The target is an ImmA/IrrE family metallo-endopeptidase from a Gammaproteobacteria bacterium, possibly just one domain of it. Its binding site is mostly helical, with hydrophobic side chains flanked by arginines.

Target sequence: MVSAQATHQVEEIADPSLPDIAAVHFEPGRTPVILYNPILCRQAGPALCEFYRQHEYGHIELQHYKRDDLTAREKESEADRWAARHAPLAAVMAAYRFFSSGGGTTPVHGNSQERAARLLTRTEKIQVARSPLAISARAL

Starting minibinder, 67 residues: MTEEEIRRMSPEELARAALRLFPADPDGGRDLFELFVERMGDTLPDLVDFTEDEMAAFLRIYLARNA

The site spans target Ala83 to Arg97 and Leu119 to Arg122, which the binder meets with its fourth helix and the preceding loop. Every substitution is made in the binder, on the best design so far, called the parent sequence. All structures and binding effects are computed, not measured, and may be mistaken.

Problem: What do Ala17 to Ile and Ile61 to Val do to binding?

Solution: Decline, by prediction. In helix 4, Ile61 rests against target Val92 and Leu120, while the shorter valine keeps only Leu120. The binder shifts, gaining contacts around target Leu89 and losing packing at Tyr96 and Arg97. Position 17 has no steady target contact, but could share responsibility through the fold.

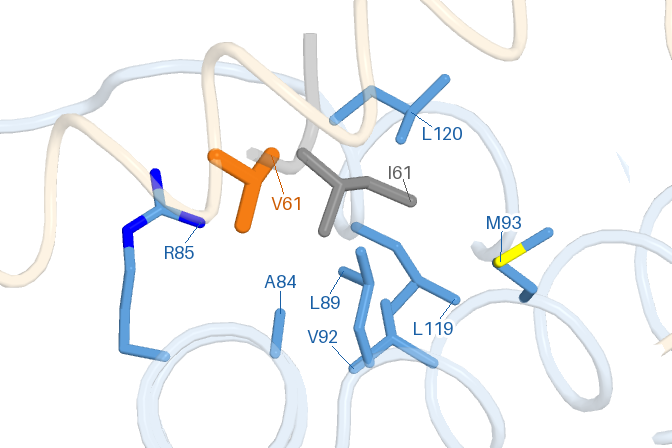
Ile61 to Val, with the old side chain gray, the new one orange, and target residues including Val92 and Leu120 blue. These views use one predicted model apiece and draw its polar contacts as dashes; the text follows the consensus of the predictions, so the two can differ.

Problem: Does Glu13 to Arg make the binder stickier?

Solution: No, it is predicted to be about equally sticky. Neither residue at this helix 2 position engages the target, which may be why reversing the charge is tolerated. The parent sequence stays.

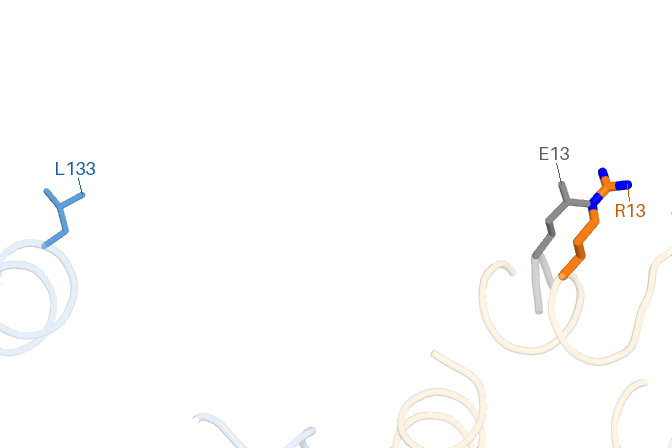
Glu13 to Arg, shown with target Leu133.

Problem: Where does Gly28 to Lys with Arg65 to Glu land relative to the parent sequence?

Solution: Far below it in predicted binding, with no reliable placement on the target. Arg65, in helix 4, normally hydrogen-bonds to the backbone of target Ala84, Arg85 and Ala87. Glutamate cannot donate those bonds, a plausible cause, though the lysine in helix 3 may also contribute.

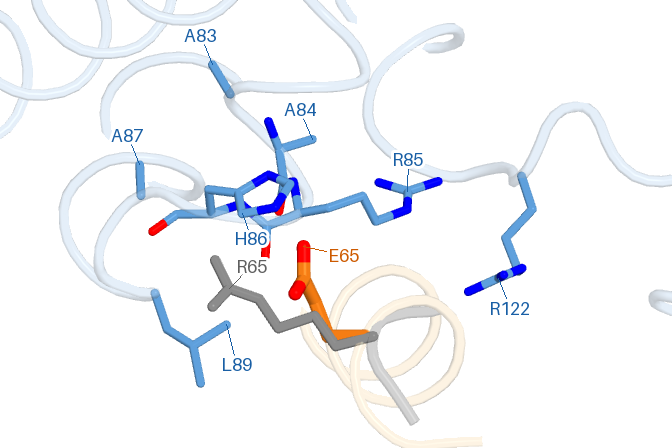
Arg65 to Glu, laid onto the earlier pose beside target Ala84, Arg85 and Ala87.

Problem: Does Met40 to Thr hurt or help binding?

Solution: It hurts predicted binding. Neither residue steadily touches the target, yet the binder moves, losing Arg60's packing against target Leu120 and Ala64's backbone hydrogen bond to target Arg122. Threonine branches close to the backbone and may sit poorly in helix 3.

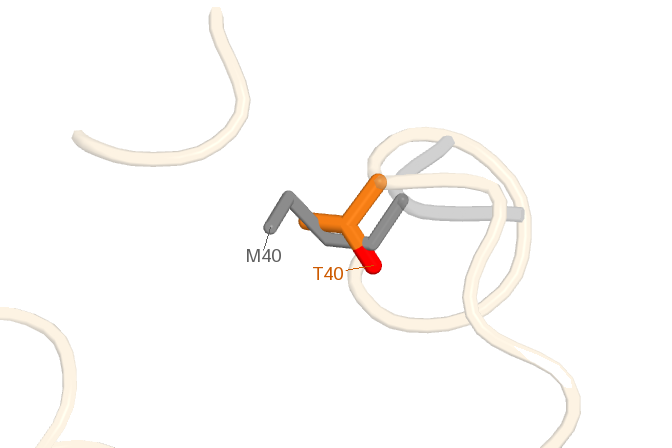
Met40 to Thr, with the old binder laid onto the new pose.

Problem: Gain, loss or no change from Glu13 to Met and Phe50 to His?

Solution: A large predicted loss, leaving the binding arrangement uncertain. In the parent sequence, loop residue Phe50 lies against target Met93 and Arg97, a surface that may suit the more polar histidine less well. Since position 13 tolerates arginine, suspicion falls on position 50, without proof.

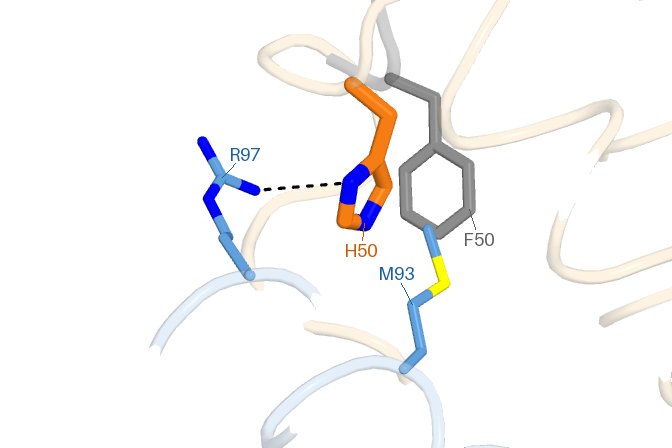
Phe50 to His beside target Met93 and Arg97.

Problem: What verdict describes the effect of Met1 to Tyr and Ala64 to Val?

Solution: Decline is the prediction. In helix 4, Val64 adds packing against target Arg85 but lacks alanine's backbone hydrogen bond to target Arg122. That may be a poor trade, although position 1, which stays off the interface, also changes.

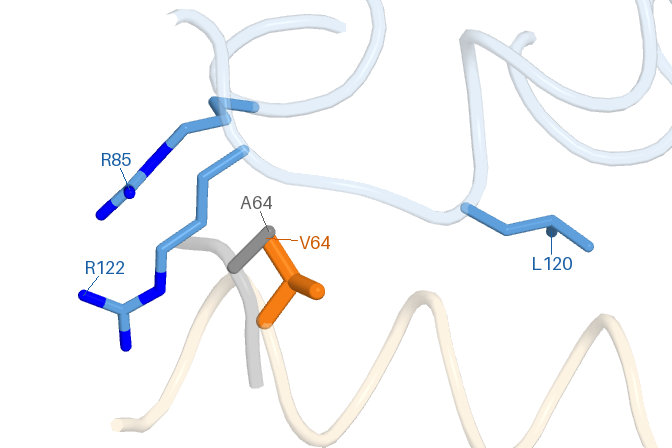
Ala64 to Val among target Arg85, Leu120 and Arg122.

Problem: Is the binder stickier with Phe58 to Leu?

Solution: Yes, it is predicted to be stickier. The helix 4 phenylalanine touches target Leu89 and Met93, whereas leucine keeps only Met93, which binder Pro45 now reaches too. A smaller hydrophobic side chain may let its neighbours settle better. This design becomes the parent sequence.

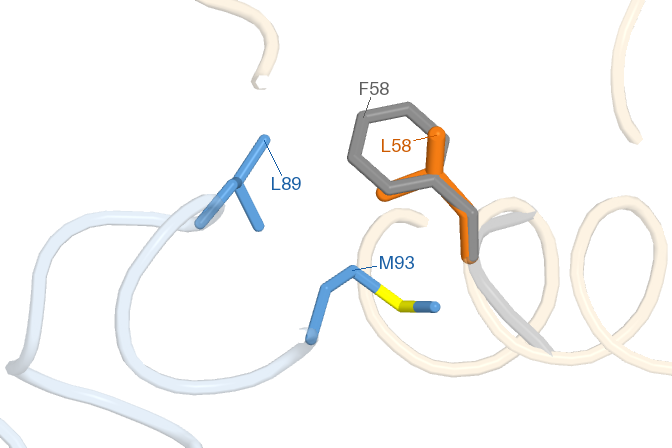
Phe58 to Leu beside target Leu89 and Met93.

Problem: Where do Pro11 to Ala and Met40 to Thr put the design against this parent sequence?

Solution: Far below it, as modelled. Position 11 remains off the interface, and position 40 grazes target Leu89 either way. The differences appear elsewhere: despite some new contacts, binder Pro45 loses target Ala90 and Met93, and binder Arg65 loses target Leu89.

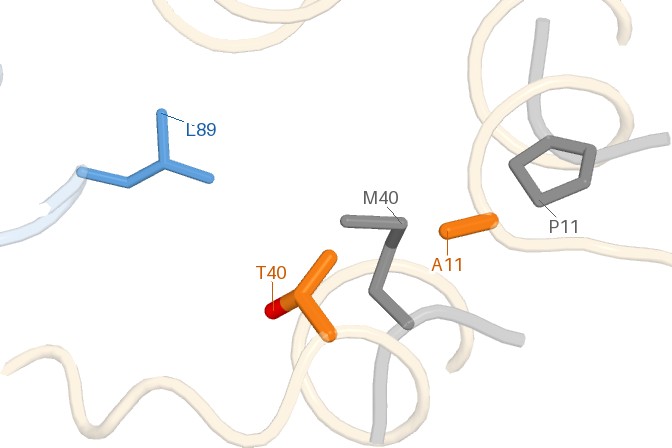
Met40 to Thr and Pro11 to Ala, shown with target Leu89.

Problem: Do Pro45 to Gly and Ile61 to Leu help or hurt?

Solution: They are predicted to hurt. Glycine gives up the loop proline's contacts with target Ala90 and Met93, while Leu61 keeps target Val92 but trades Leu120 for Leu89. The binder also shifts. A floppier loop, a differently shaped side chain at 61, or both could be responsible.

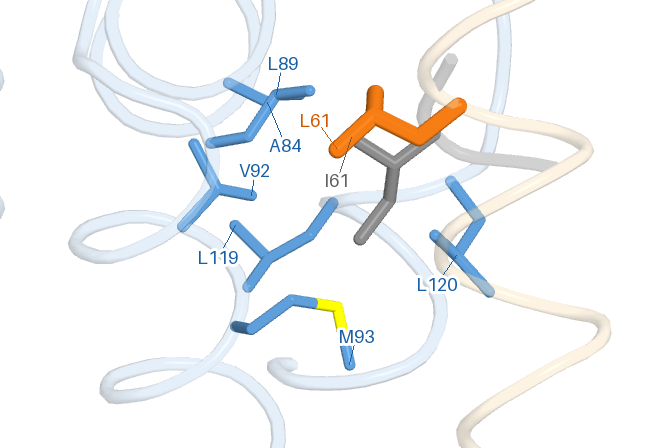
Ile61 to Leu among target Leu89, Val92 and Leu120.

Problem: Gain, loss or no change from Met40 to Thr alone, now with Leu58 in place?

Solution: A large loss in computed binding. The faint touch on target Leu89 disappears, and binder Pro45 again leaves target Ala90 and Met93. Threonine therefore does harm without any change at position 11, perhaps by disturbing how helix 3 positions the following loop.

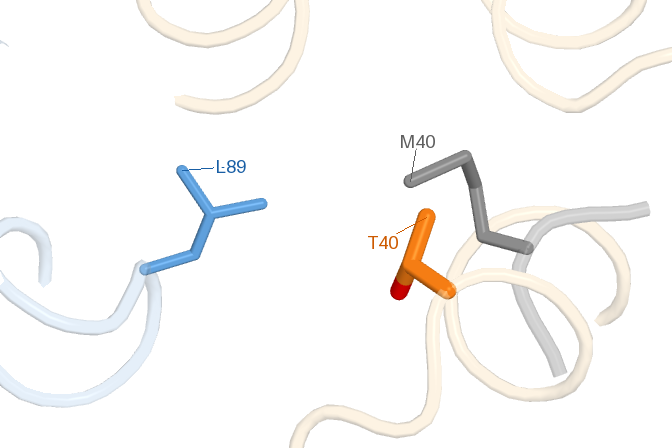
Met40 to Thr near target Leu89.

Problem: What is the binding consequence of Tyr62 to Phe?

Solution: None, essentially, in the prediction. This helix 4 tyrosine only brushes target Leu89, and phenylalanine makes no lasting contact, so the hydroxyl seems dispensable. The parent sequence keeps Tyr62.

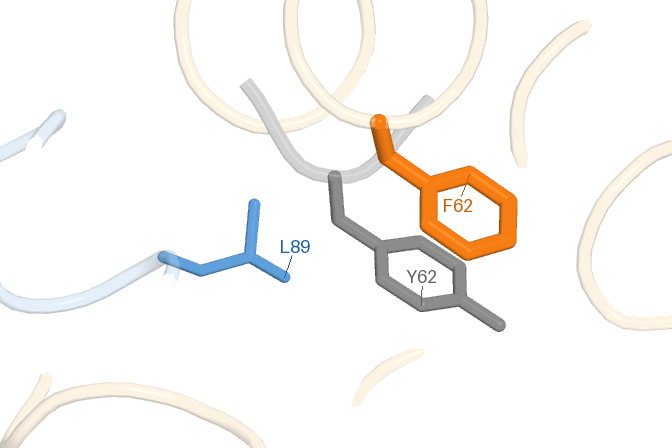
Tyr62 to Phe near target Leu89.

Problem: Do Asp42 to Glu and Thr43 to Pro make the binder stickier?

Solution: Yes, stickier by prediction. Asp42 has no steady partner on the target, but the longer Glu42 lies against target Leu89 and hydrogen-bonds to its backbone. Pro43 only skims target Ala90 and may stiffen the loop. Binder Met40 and Leu44 also gain packing here. Both substitutions enter the parent sequence, their contributions unseparated.

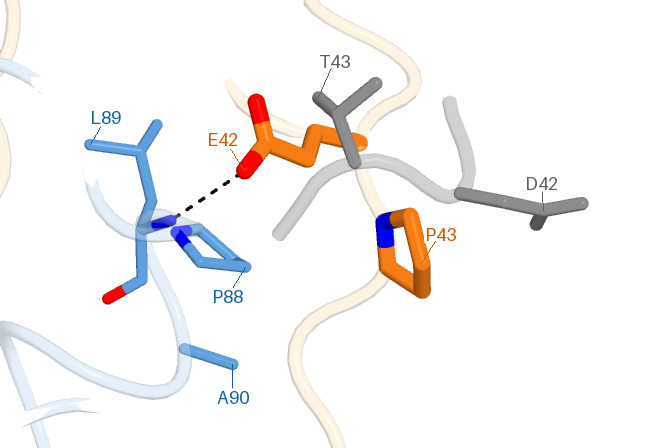
Asp42 to Glu and Thr43 to Pro beside target Pro88, Leu89 and Ala90, with the old binder laid onto the new pose.

Problem: Where does Glu42 to Asp with Leu63 to Ile land?

Solution: Below the parent sequence in modelled binding. Aspartate still touches target Leu89 but loses the backbone hydrogen bond, suggesting that glutamate's reach matters. Ile63 stays clear of the target, though it could affect helix 4.

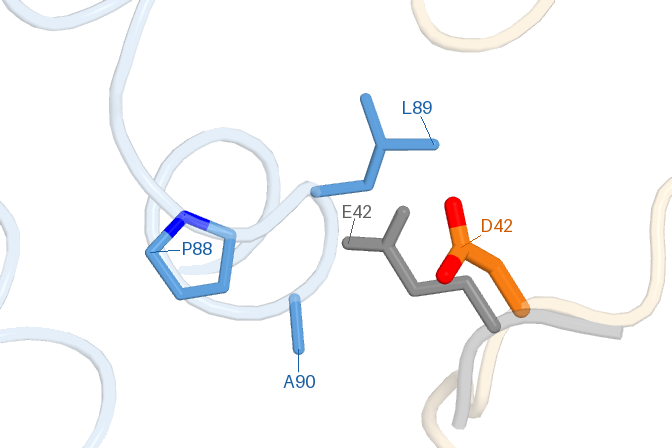
Glu42 to Asp beside target Pro88, Leu89 and Ala90.

Problem: Do Met40 to Asn and Leu44 to Ile hurt or help?

Solution: Neither, according to the prediction. Both positions loosen their hold on target Leu89, while binder Phe50 picks up target Met93. Methionine is apparently not essential here, so threonine's trouble may lie in its branched shape. The parent sequence is unchanged.

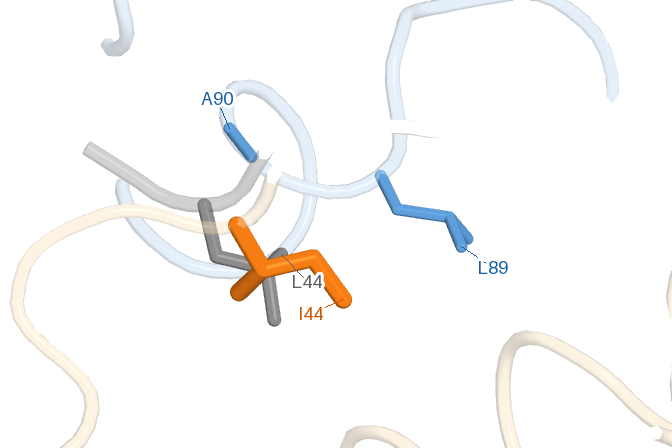
Leu44 to Ile beside target Leu89 and Ala90.

Problem: Gain, loss or no change from Arg16 to Tyr and Ala64 to Lys?

Solution: A large loss is predicted. Where Ala64 makes only glancing contacts, lysine presses against target Leu120, Thr121 and Arg122, and binder Leu58 loses its contact with target Leu89. Positive charge near the target's arginines may outweigh the added packing, or Tyr16, off the interface, may disturb the fold.

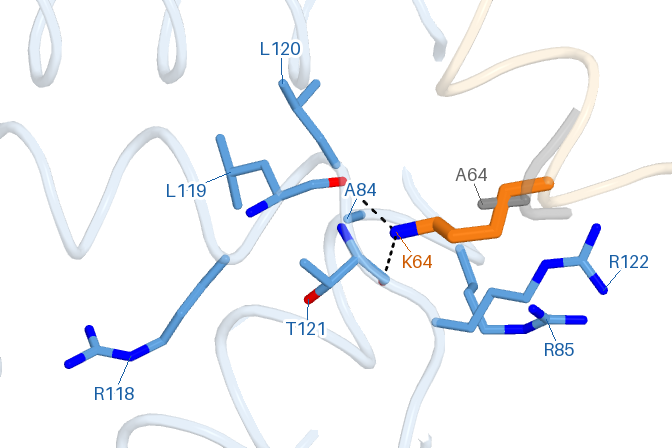
Ala64 to Lys among target Arg85, Leu120, Thr121 and Arg122.

Problem: Which verdict sums up Glu52 to Gln?

Solution: Decline, as computed. Neither residue at this helix 4 position holds the target, and binder Arg65 even gains a hydrogen bond, so contacts do not explain the result. Removing a negative charge might weaken longer-range attraction to the arginine-rich site.

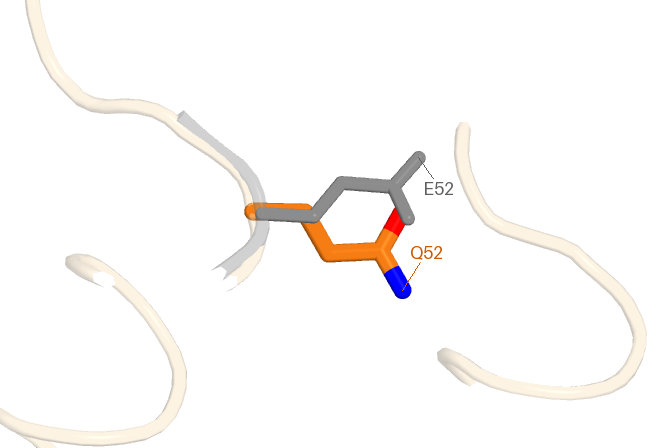
Glu52 to Gln on the binder.

Problem: Do Asp31 to Thr and Leu44 to Ile make a stickier binder?

Solution: Yes, the prediction is stickier, and both are kept. Loop residue Ile44 retains target Leu89 but releases Ala90, while binder Phe50 regains target Met93 and binder Arg65 bonds to the backbone of target Arg85. Position 31, in helix 3, has no steady target contact before or after. Neither substitution is tested alone, so the credit belongs to the pair.

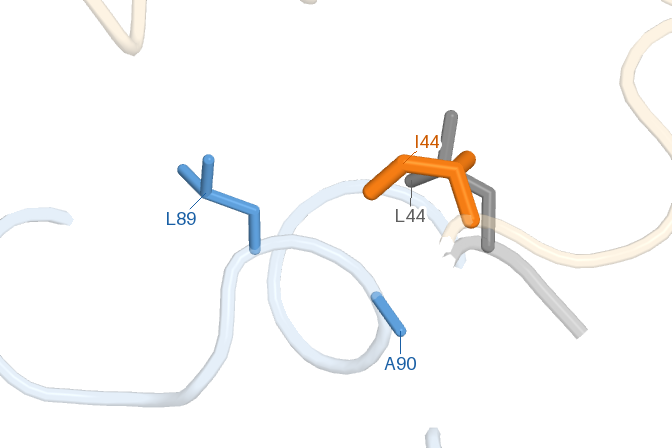
Leu44 to Ile, shown with target Leu89 and Ala90.

This last design is the best overall. It carries Asp31 to Thr, Asp42 to Glu, Thr43 to Pro, Leu44 to Ile and Phe58 to Leu, and is predicted to bind far better than the start, with a confidently modelled interface.

Final sequence: MTEEEIRRMSPEELARAALRLFPADPDGGRTLFELFVERMGEPIPDLVDFTEDEMAALLRIYLARNA

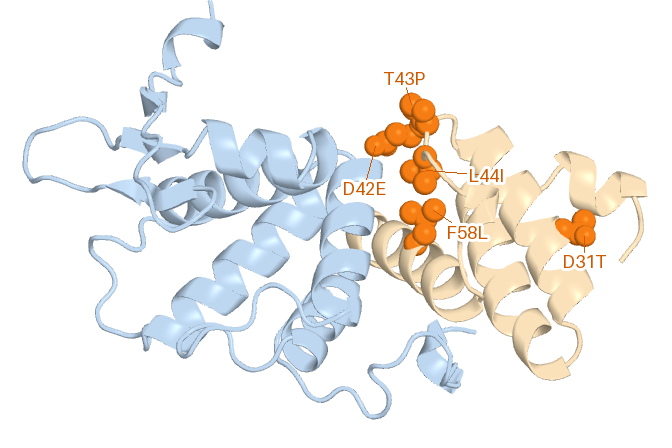
The final complex, with the target pale blue, the binder pale orange, and side chains that differ from the start as orange spheres.

The predictions favor a hydrophobic centre where fit counts for more than size. Binder Met40, Ile44 and Leu58 gather around target Leu89, Pro45 covers target Ala90, Phe50 and Leu58 meet target Met93, and Ile61 bridges target Val92 and Leu120. Around that centre they favor polar groups with enough reach: binder Glu42 and Arg65 bond to the target backbone, Asp53 bonds to target Tyr96, and Glu54 forms a salt bridge with target Arg97. They also favor pairing binder Pro43 with Glu42 and keeping Ala64 small.

On the binder, they argue most directly against threonine at 40 and glutamine at 52. Paired substitutions add more tentative warnings against aspartate at 42, glycine at 45, histidine at 50, valine or leucine at 61, valine or lysine at 64, and glutamate at 65.